# Side-chain edits to a minibinder against a PhnB-like domain

A binder for this site on a PhnB-like domain-containing protein from Gammaproteobacteria faces a mixed chemical problem. It must cover strands where nonpolar side chains lie beside histidine and arginine, while also fitting an adjoining loop in which proline and glycine sit close to acidic residues. All structures and effects on binding described here come from computational prediction, not from measurement.

Target sequence: MLMNAYLTFDGNCEEAFRYYAEVLRGELPALMRFADAPGCEDMPADMKNRIIHVRLEVDGHVLMGSDASPQCGTYEGVKGCSITLNVDSKAEARRIFEALGKGGKVTMPLEQTFWAVLFGALEDRFGVPWLINCEKEA

Starting binder, 94 residues: GEAEIDRLERELLEAIRRNAAPYEVAEHFRRVVRALWRAIVRLEASGDDSRAARELAERHARRAQPLIIAFFLFADDNAENPDMQRLLRELKAR

Structure prediction before any mutation:
Amino acid sequence: MLMNAYLTFDGNCEEAFRYYAEVLRGELPALMRFADAPGCEDMPADMKNRIIHVRLEVDGHVLMGSDASPQCGTYEGVKGCSITLNVDSKAEARRIFEALGKGGKVTMPLEQTFWAVLFGALEDRFGVPWLINCEKEA
Amino acid sequence: GEAEIDRLERELLEAIRRNAAPYEVAEHFRRVVRALWRAIVRLEASGDDSRAARELAERHARRAQPLIIAFFLFADDNAENPDMQRLLRELKAR
């Protein structure tokens, strides 16, 4: 069994996932627009460049996403969950935390806790909440 | 109507479940997604801004999302299938 998150955005999914691939040093093996999909010939014009499906791969782990259509109602962001990154070194934890937090909001500064050498929380500029956890001294 | 969309949805999910050929699954996907989007576009073009019309359009749009996810998970599971690769290339070229 595998468990993977699927994120929904409000038109900025491509910008978000390209940034995640850069920061996390991952790949985007799938990136499809609504215009690229079967049956989408009659859809509203403002949907055509929106992302219907994207897949990010980082070290064998998978994150997926898409853009909601405006017809789905008000986009409320990612609520009630966070994506946790368990990072192997303090240097990487600091780098990733600073990068993902750029233009966003730090909700817990990246500091030592009783369980982690470094732990922090942020909401990035795309509305995605992240936890950065490093339990290794390296 | 919604009954026809229900049937088209079931046909797509059944094709995915039996791991049908990529072009067959894509045709089922095309049919249900086209029906949903045509319904939304007709509501928007009608000029009906009632709450009922907006809620119906929203319901169709929300219904499309899990079907889109199902199709692209099928495509990801078949990423090494030459017919799937060819299908995705043809879609991007149009």

In the starting model, binder helix 2 follows the target loop from Pro38 to Pro44. Helix 3 crosses the strands and reaches target Gln71 and Cys72, while helix 4 and the tail lie near target Met32 and Asp36. Every edit is made in the binder, and each step is compared with the reference, the best design up to that point.

## The Pro38 loop and the Gln71 edge

Step 1 makes the edit F29I in helix 2, where Phe29 rests against target Pro38. Predicted affinity is essentially unchanged, and the reference stays. Ile29 only grazes the proline, but binder Phe72 now reaches it, which suggests that neighbours can cover for the missing ring.

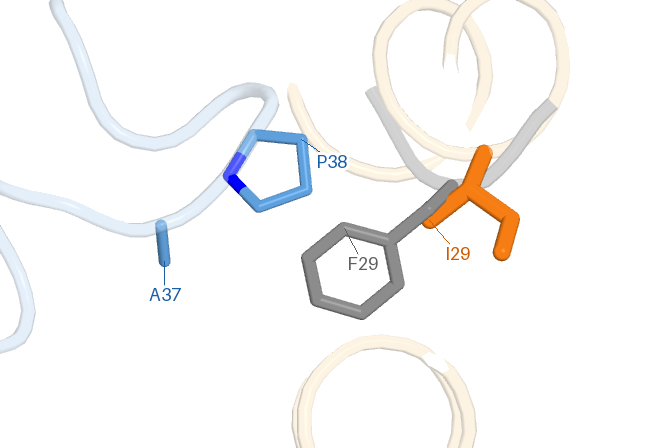
F29I beside target Ala37 and Pro38, with the old side chain gray, the new one orange and target residues blue. Each close-up shows one of several predicted models, with close polar atoms joined by dashes; only those that persist from model to model count as bonds in the text.

Step 2 combines V33I with L91F. Val33 in helix 2 lies on target Gly39, and Leu91 in helix 4 on target Pro38. Predicted affinity is lower, so neither edit is kept. Both larger residues retain their partners, but binder Phe29 and Arg30 lose contacts with Pro38 and Gly39, respectively, and binder Asp76 loses its hydrogen bond to target His53. Extra bulk at either position may shift the fit.

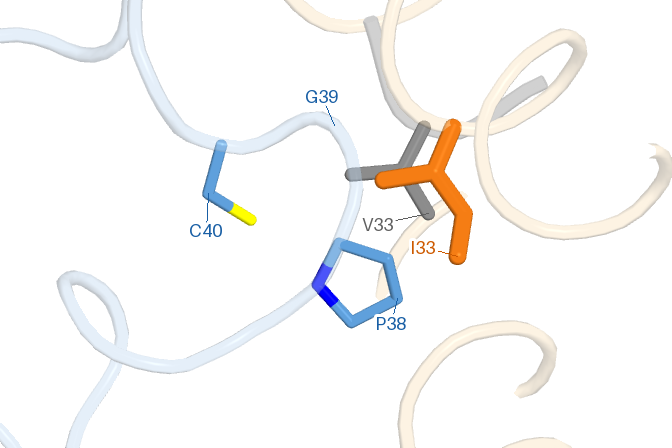
V33I with target Pro38, Gly39 and Cys40.

Step 3 introduces A57Y and A61Y in helix 3. Ala57 brushes target Gln71, while Ala61 sits against both Gln71 and Cys72. The pair gives far lower predicted affinity and is discarded. No reliable binding arrangement emerges. The rings may be too large for so close an approach, although their effects cannot be separated.

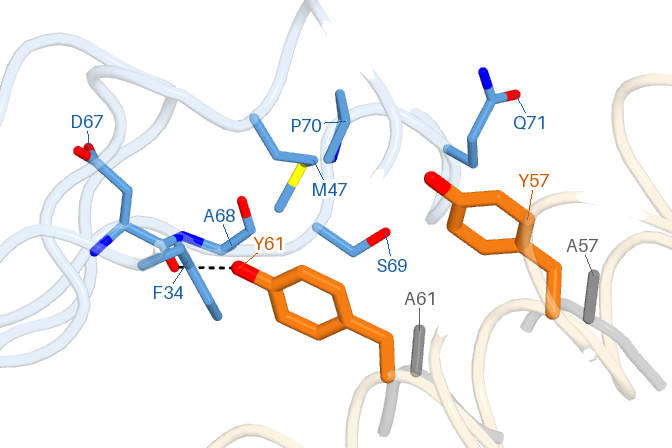
A61Y and A57Y near target Phe34, Met47 and the stretch from Asp67 to Gln71.

## Met32 and the strand surface

Step 4 pairs F71H in helix 3 with L88K in helix 4. Phe71 contacts target Pro38, and Leu88 lightly touches target Met32. Predicted affinity is much lower, and the reference stands. The variant cannot be placed on the target with confidence. Both edits put polar groups beside nonpolar partners, and either could also disturb packing between the binder's helices.

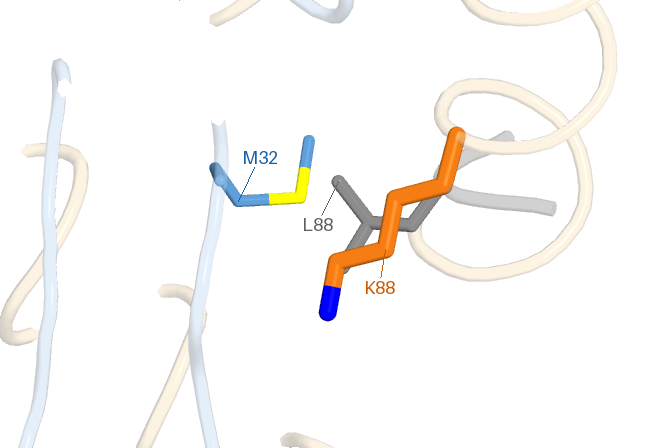
L88K near target Met32, overlaid on the reference pose.

In step 5, F71Q accompanies K92Y. Phe71 lies on target Pro38, while Lys92 hydrogen-bonds to the backbone of target Leu31 and lies along Met32 and Asp36. Here too predicted affinity is far lower, and the edits are dropped. The binding mode is again uncertain. Loss of Phe71 is common to this step and the previous one, hinting that a nonpolar residue belongs there, but neither step isolates it.

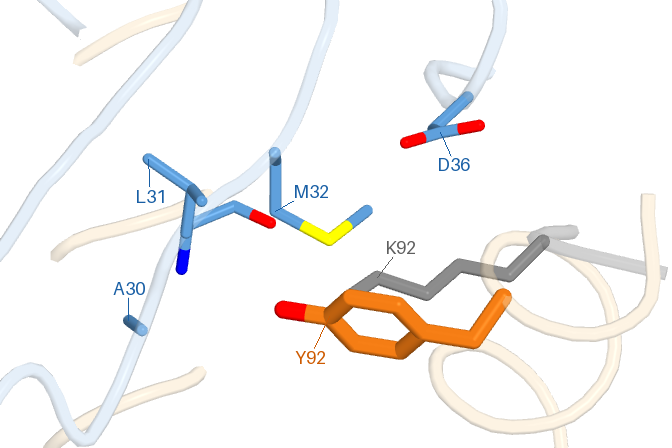
K92Y near target Ala30, Leu31, Met32 and Asp36, overlaid on the reference pose.

Step 6 makes Q65Y and L73D in helix 3, where Gln65 hydrogen-bonds to target Thr8 and Leu73 contacts target Met64. The variant has lower predicted affinity and is set aside. Tyr65 leans on target Cys72, which binder Ala61 and Arg62 no longer pack against, and Asp73 finds no lasting partner. The lost hydrogen bond, or a charge beside methionine, could account for the decline.

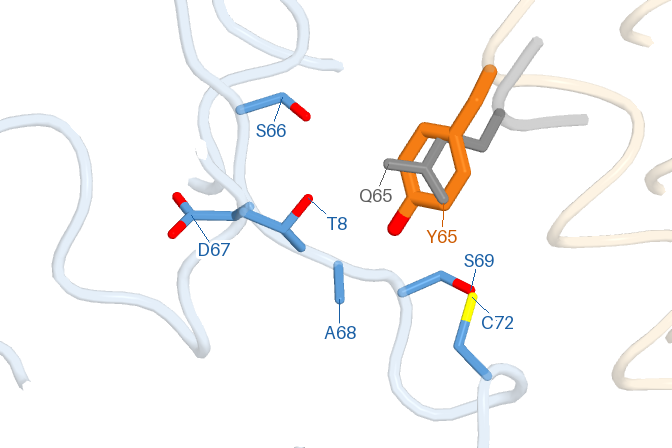
Q65Y with target Thr8, Ser66 to Ser69, and Cys72.

## Asp42 and the surface around Ile52

Step 7 is V41R, at a helix 2 position where valine just reaches target Asp42. Predicted affinity is higher, and the variant becomes the reference. Arg41 itself makes only marginal contact with Asp42. However, binder Arg34 gains a salt bridge to target Glu41, and binder Arg94 a hydrogen bond to the backbone of target Ala35. Added positive charge plausibly suits this acidic loop, though the new contacts arise elsewhere.

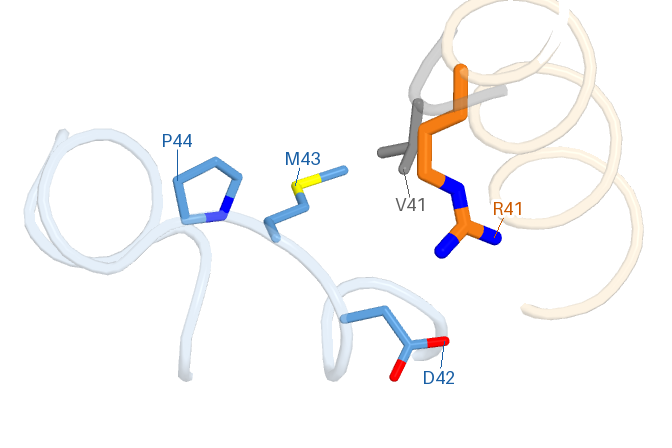
V41R beside target Asp42, Met43 and Pro44.

Step 8 joins P66D and I68L in helix 3. Pro66 has no persistent contact with the target, and Ile68 touches target Ile52. With higher predicted affinity, this pair is carried into the reference. Leu68 spreads across target Phe34, Ala37, Pro38, Cys40 and Ile52, and binder Gln65 gains hydrogen bonds to the backbone of target Asp67 and Ser69, although the recent salt bridge to Glu41 disappears. Asp66 stays clear of the target. Leucine's shape may fit this nonpolar patch better, or removing proline may regularize the helix, and both could contribute.

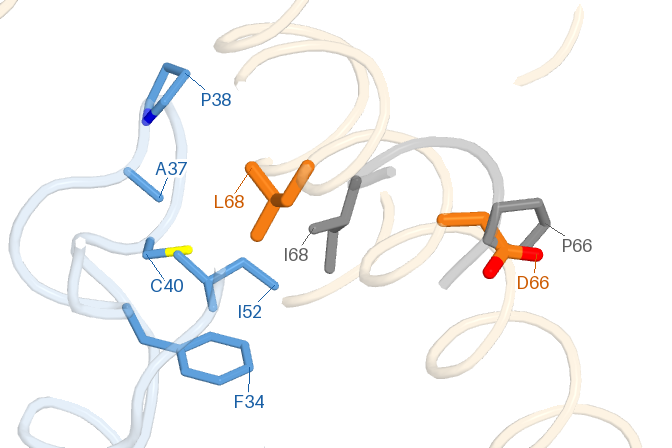
I68L and P66D, with target Phe34, Ala37, Pro38, Cys40 and Ile52.

Step 9 tests F72T with K92H. Phe72 in helix 3 spans target Met32, Ala37, Ile52 and His53, and Lys92 lies against target Met32 and Asp36. Predicted affinity is far lower, leaving the reference in place. Thr72 retains Met32 and His53 but misses Ala37 and Ile52, while His92 hydrogen-bonds to Asp36 and leaves Met32. That bond probably cannot offset the lost nonpolar coverage.

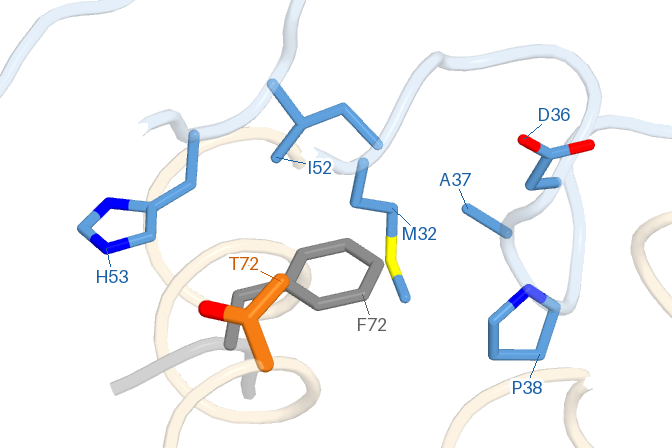
F72T with target Met32, Asp36 to Pro38, Ile52 and His53.

## The acidic loop and the adjoining strands

Step 10 combines V33E and I69L, replacing the valine on target Gly39 and the isoleucine on target Tyr6. The result is much lower predicted affinity, and neither edit is retained. Each new residue keeps its partner, but binder Leu68 loses target Pro38 and binder Leu73 loses target Met64. A carboxylate pressed against an already acidic loop is a plausible cause, though the altered branching at position 69 may contribute.

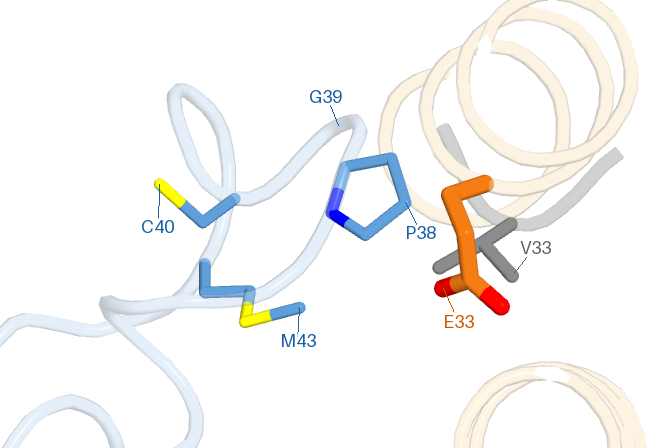
V33E beside target Pro38, Gly39, Cys40 and Met43.

Step 11 makes D76S and R94N. Asp76 in helix 3 hydrogen-bonds to target His53 and forms a salt bridge with Arg55. The terminal Arg94 bonds to the backbone of target Ala35 and Ala37 and pairs with Glu41. Predicted affinity is lower, so the reference holds. Ser76 scarcely reaches Arg55, and Asn94 makes no stable contact. These shorter, neutral residues give up complementary charges, which likely explains the loss without showing which matters more.

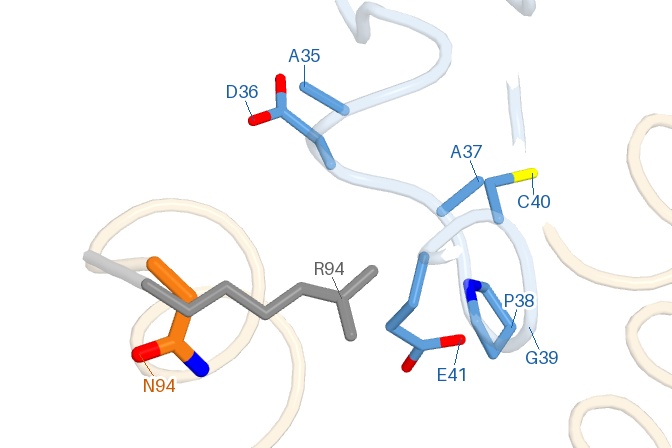
R94N near the target segment from Ala35 to Glu41.

## Pro38 and the rim at Gln71 to Gly73

Step 12 brings together F29A and A57K. Phe29 now only skims target Pro38, as Ala57 does target Gln71. Predicted affinity is higher, and both edits enter the reference. Ala29 settles against Pro38, Lys57 remains peripheral, and binder Gln65 gains contact with target Phe34 and a hydrogen bond to Ser66. A smaller residue at 29 may allow closer seating, but isoleucine there was neutral, and the lysine could equally be responsible.

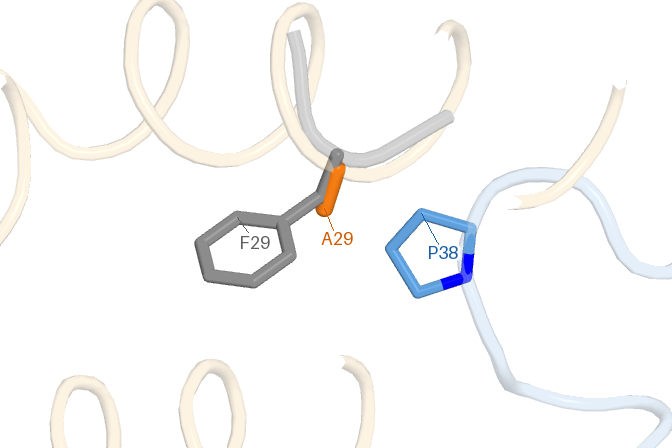
F29A beside target Pro38.

Step 13 is A61V, enlarging the alanine that contacts target Gln71 and Cys72. Predicted affinity is about the same, and alanine is retained. Val61 keeps both partners, and binder Gln65 adds a hydrogen bond to target Ser69. Meanwhile, binder Arg41 loses a hydrogen bond that it makes in the reference to the backbone of target Asp42. There appears to be room for modest growth, with no net benefit.

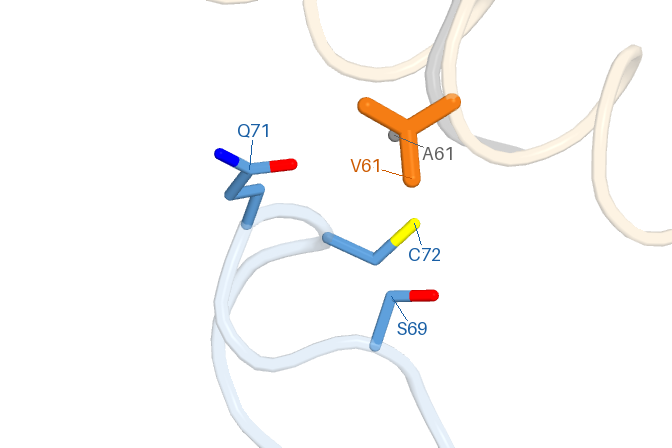
A61V with target Ser69, Gln71 and Cys72.

Step 14 applies R62N to the helix 3 arginine lying against target Cys72. The edit leaves predicted affinity much as it was and is not adopted. Asn62 preserves the contact, suggesting that neither length nor positive charge is needed here.

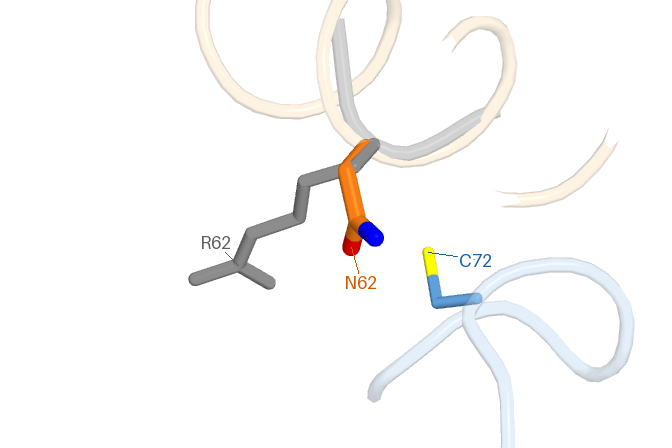
R62N beside target Cys72.

Step 15 pairs E58I with D76Y. Glu58 in helix 3 rests on target Cys72 and Gly73, while Asp76 makes its polar contacts with target His53 and Arg55. Lower predicted affinity keeps this variant from replacing the reference. Ile58 holds the same partners. Tyr76 lies against target Ala30, His53 and Arg55, but without the hydrogen bond or salt bridge. As with serine, losing the carboxylate is a likely cost, though again a second edit is present.

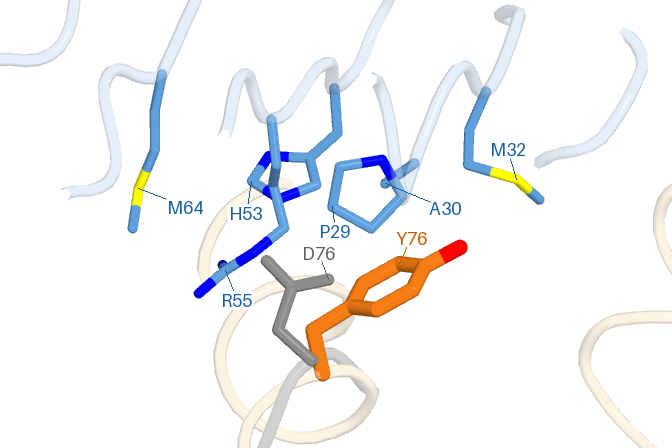
D76Y with target Ala30, Met32, His53, Arg55 and Met64.

Step 16 makes E44R and E58F. Glu44 in helix 2 is at the fringe of target Gln71, and Glu58 contacts target Cys72 and Gly73. Predicted affinity is lower, and both glutamates stay. The new residues keep similar contacts, but binder Trp37 loses Gln71, Ala61 loses Cys72, and Arg41 loses its backbone hydrogen bond to target Asp42. Together with step 15, this hints that a nonpolar residue at 58 offers little at the rim.

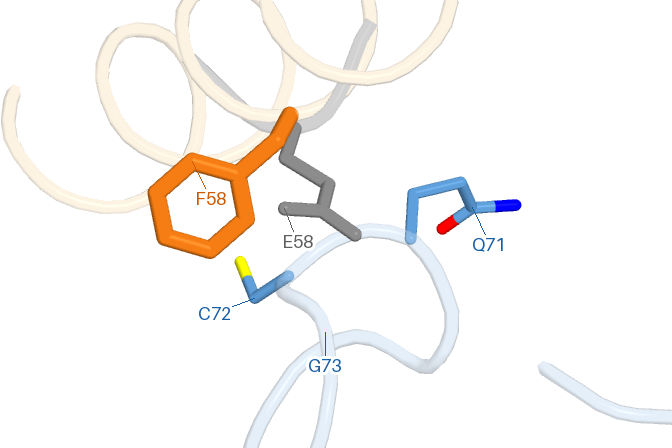
E58F near target Gln71, Cys72 and Gly73.

## Gly39 and the Met32–His53 surface

Step 17 is R30S in helix 2, where arginine lies over target Pro38 and Gly39. There is no appreciable change in predicted affinity, and the reference is kept. Ser30 touches Pro38 but not Gly39, so the arginine's extra reach seems dispensable.

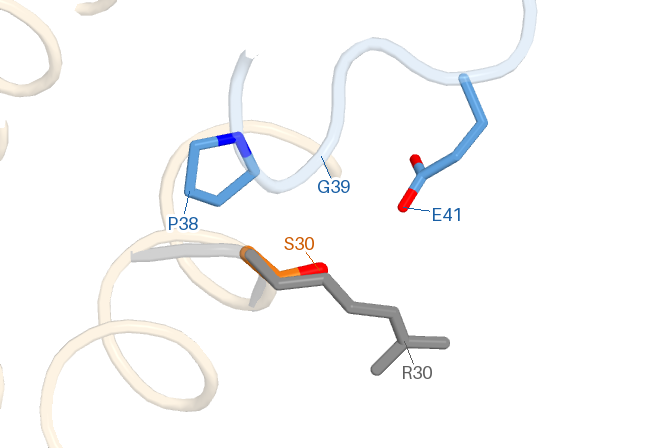
R30S with target Pro38, Gly39 and Glu41.

Step 18 makes F72L, replacing the ring that spans target Met32, Ala37, Ile52 and His53. This variant has lower predicted affinity and is not kept. Leu72 no longer reaches Ala37, and binder Asp76 and Lys92 lose packing against target His53 and Met32, respectively. This single edit suggests that nonpolar character is not enough and that the broad ring matters, consistent with the threonine variant.

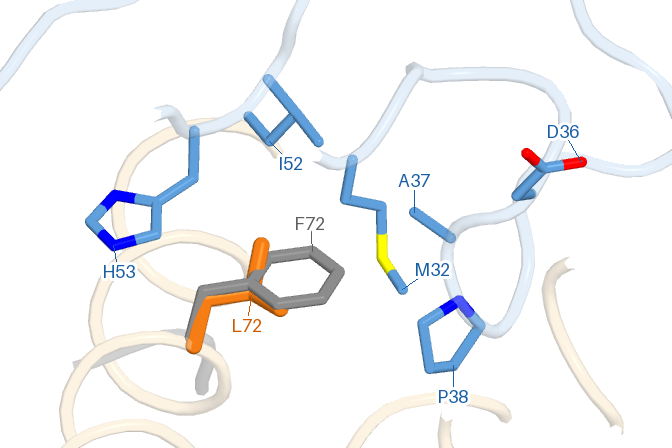
F72L with target Met32, Asp36 to Pro38, Ile52 and His53.

## What the site favors

The best design overall is the reference from step 12, carrying F29A, V41R, A57K, P66D and I68L. Its predicted affinity is far higher than that of the starting binder, and its interface is modelled with confidence.

Final sequence: GEAEIDRLERELLEAIRRNAAPYEVAEHARRVVRALWRAIRRLEASGDDSRAARELKERHARRAQDLLIAFFLFADDNAENPDMQRLLRELKAR

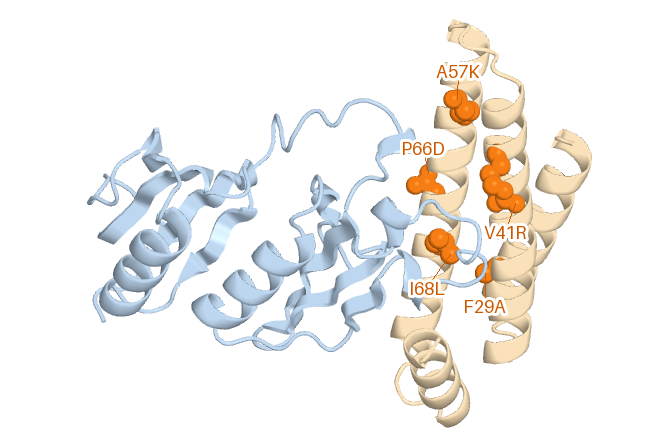
The final complex, with the target pale blue, the binder pale orange and side chains that differ from the start as orange spheres.

The predictions favor a nonpolar centre on binder helix 3. The clearest preference is for Phe72 over target Met32, Ala37, Ile52 and His53. Paired edits also support Leu68 near target Ala37 and Ile52, Phe71 on Pro38, and Leu73 on Met64. Binder Ile69 on target Tyr6 and Trp37 on target Met43, Pro44 and Met47 extend this surface, though their individual contributions are untested.

Around that centre, the models favor matched polar groups. Binder Gln65 bonds to target Ser66 and the nearby backbone, and binder Asp76 meets target His53 and Arg55. Arginines at binder positions 41 and 94 face the acidic loop, with Arg41 supported by a single edit, and binder Lys92 bonds to the backbone of target Leu31. Binder positions 30 and 62 accept shorter polar residues, position 29 needs no ring, and position 61 accepts alanine or valine.

The predictions argue against shrinking Phe72. More tentatively, because these edits came in pairs, they disfavor polar residues at binder positions 71 and 73, removal of the charges at 76 and 94, an acid at 33, added bulk against target Pro38 and Gly39, and large rings crowding the rim from target Gln71 to Gly73.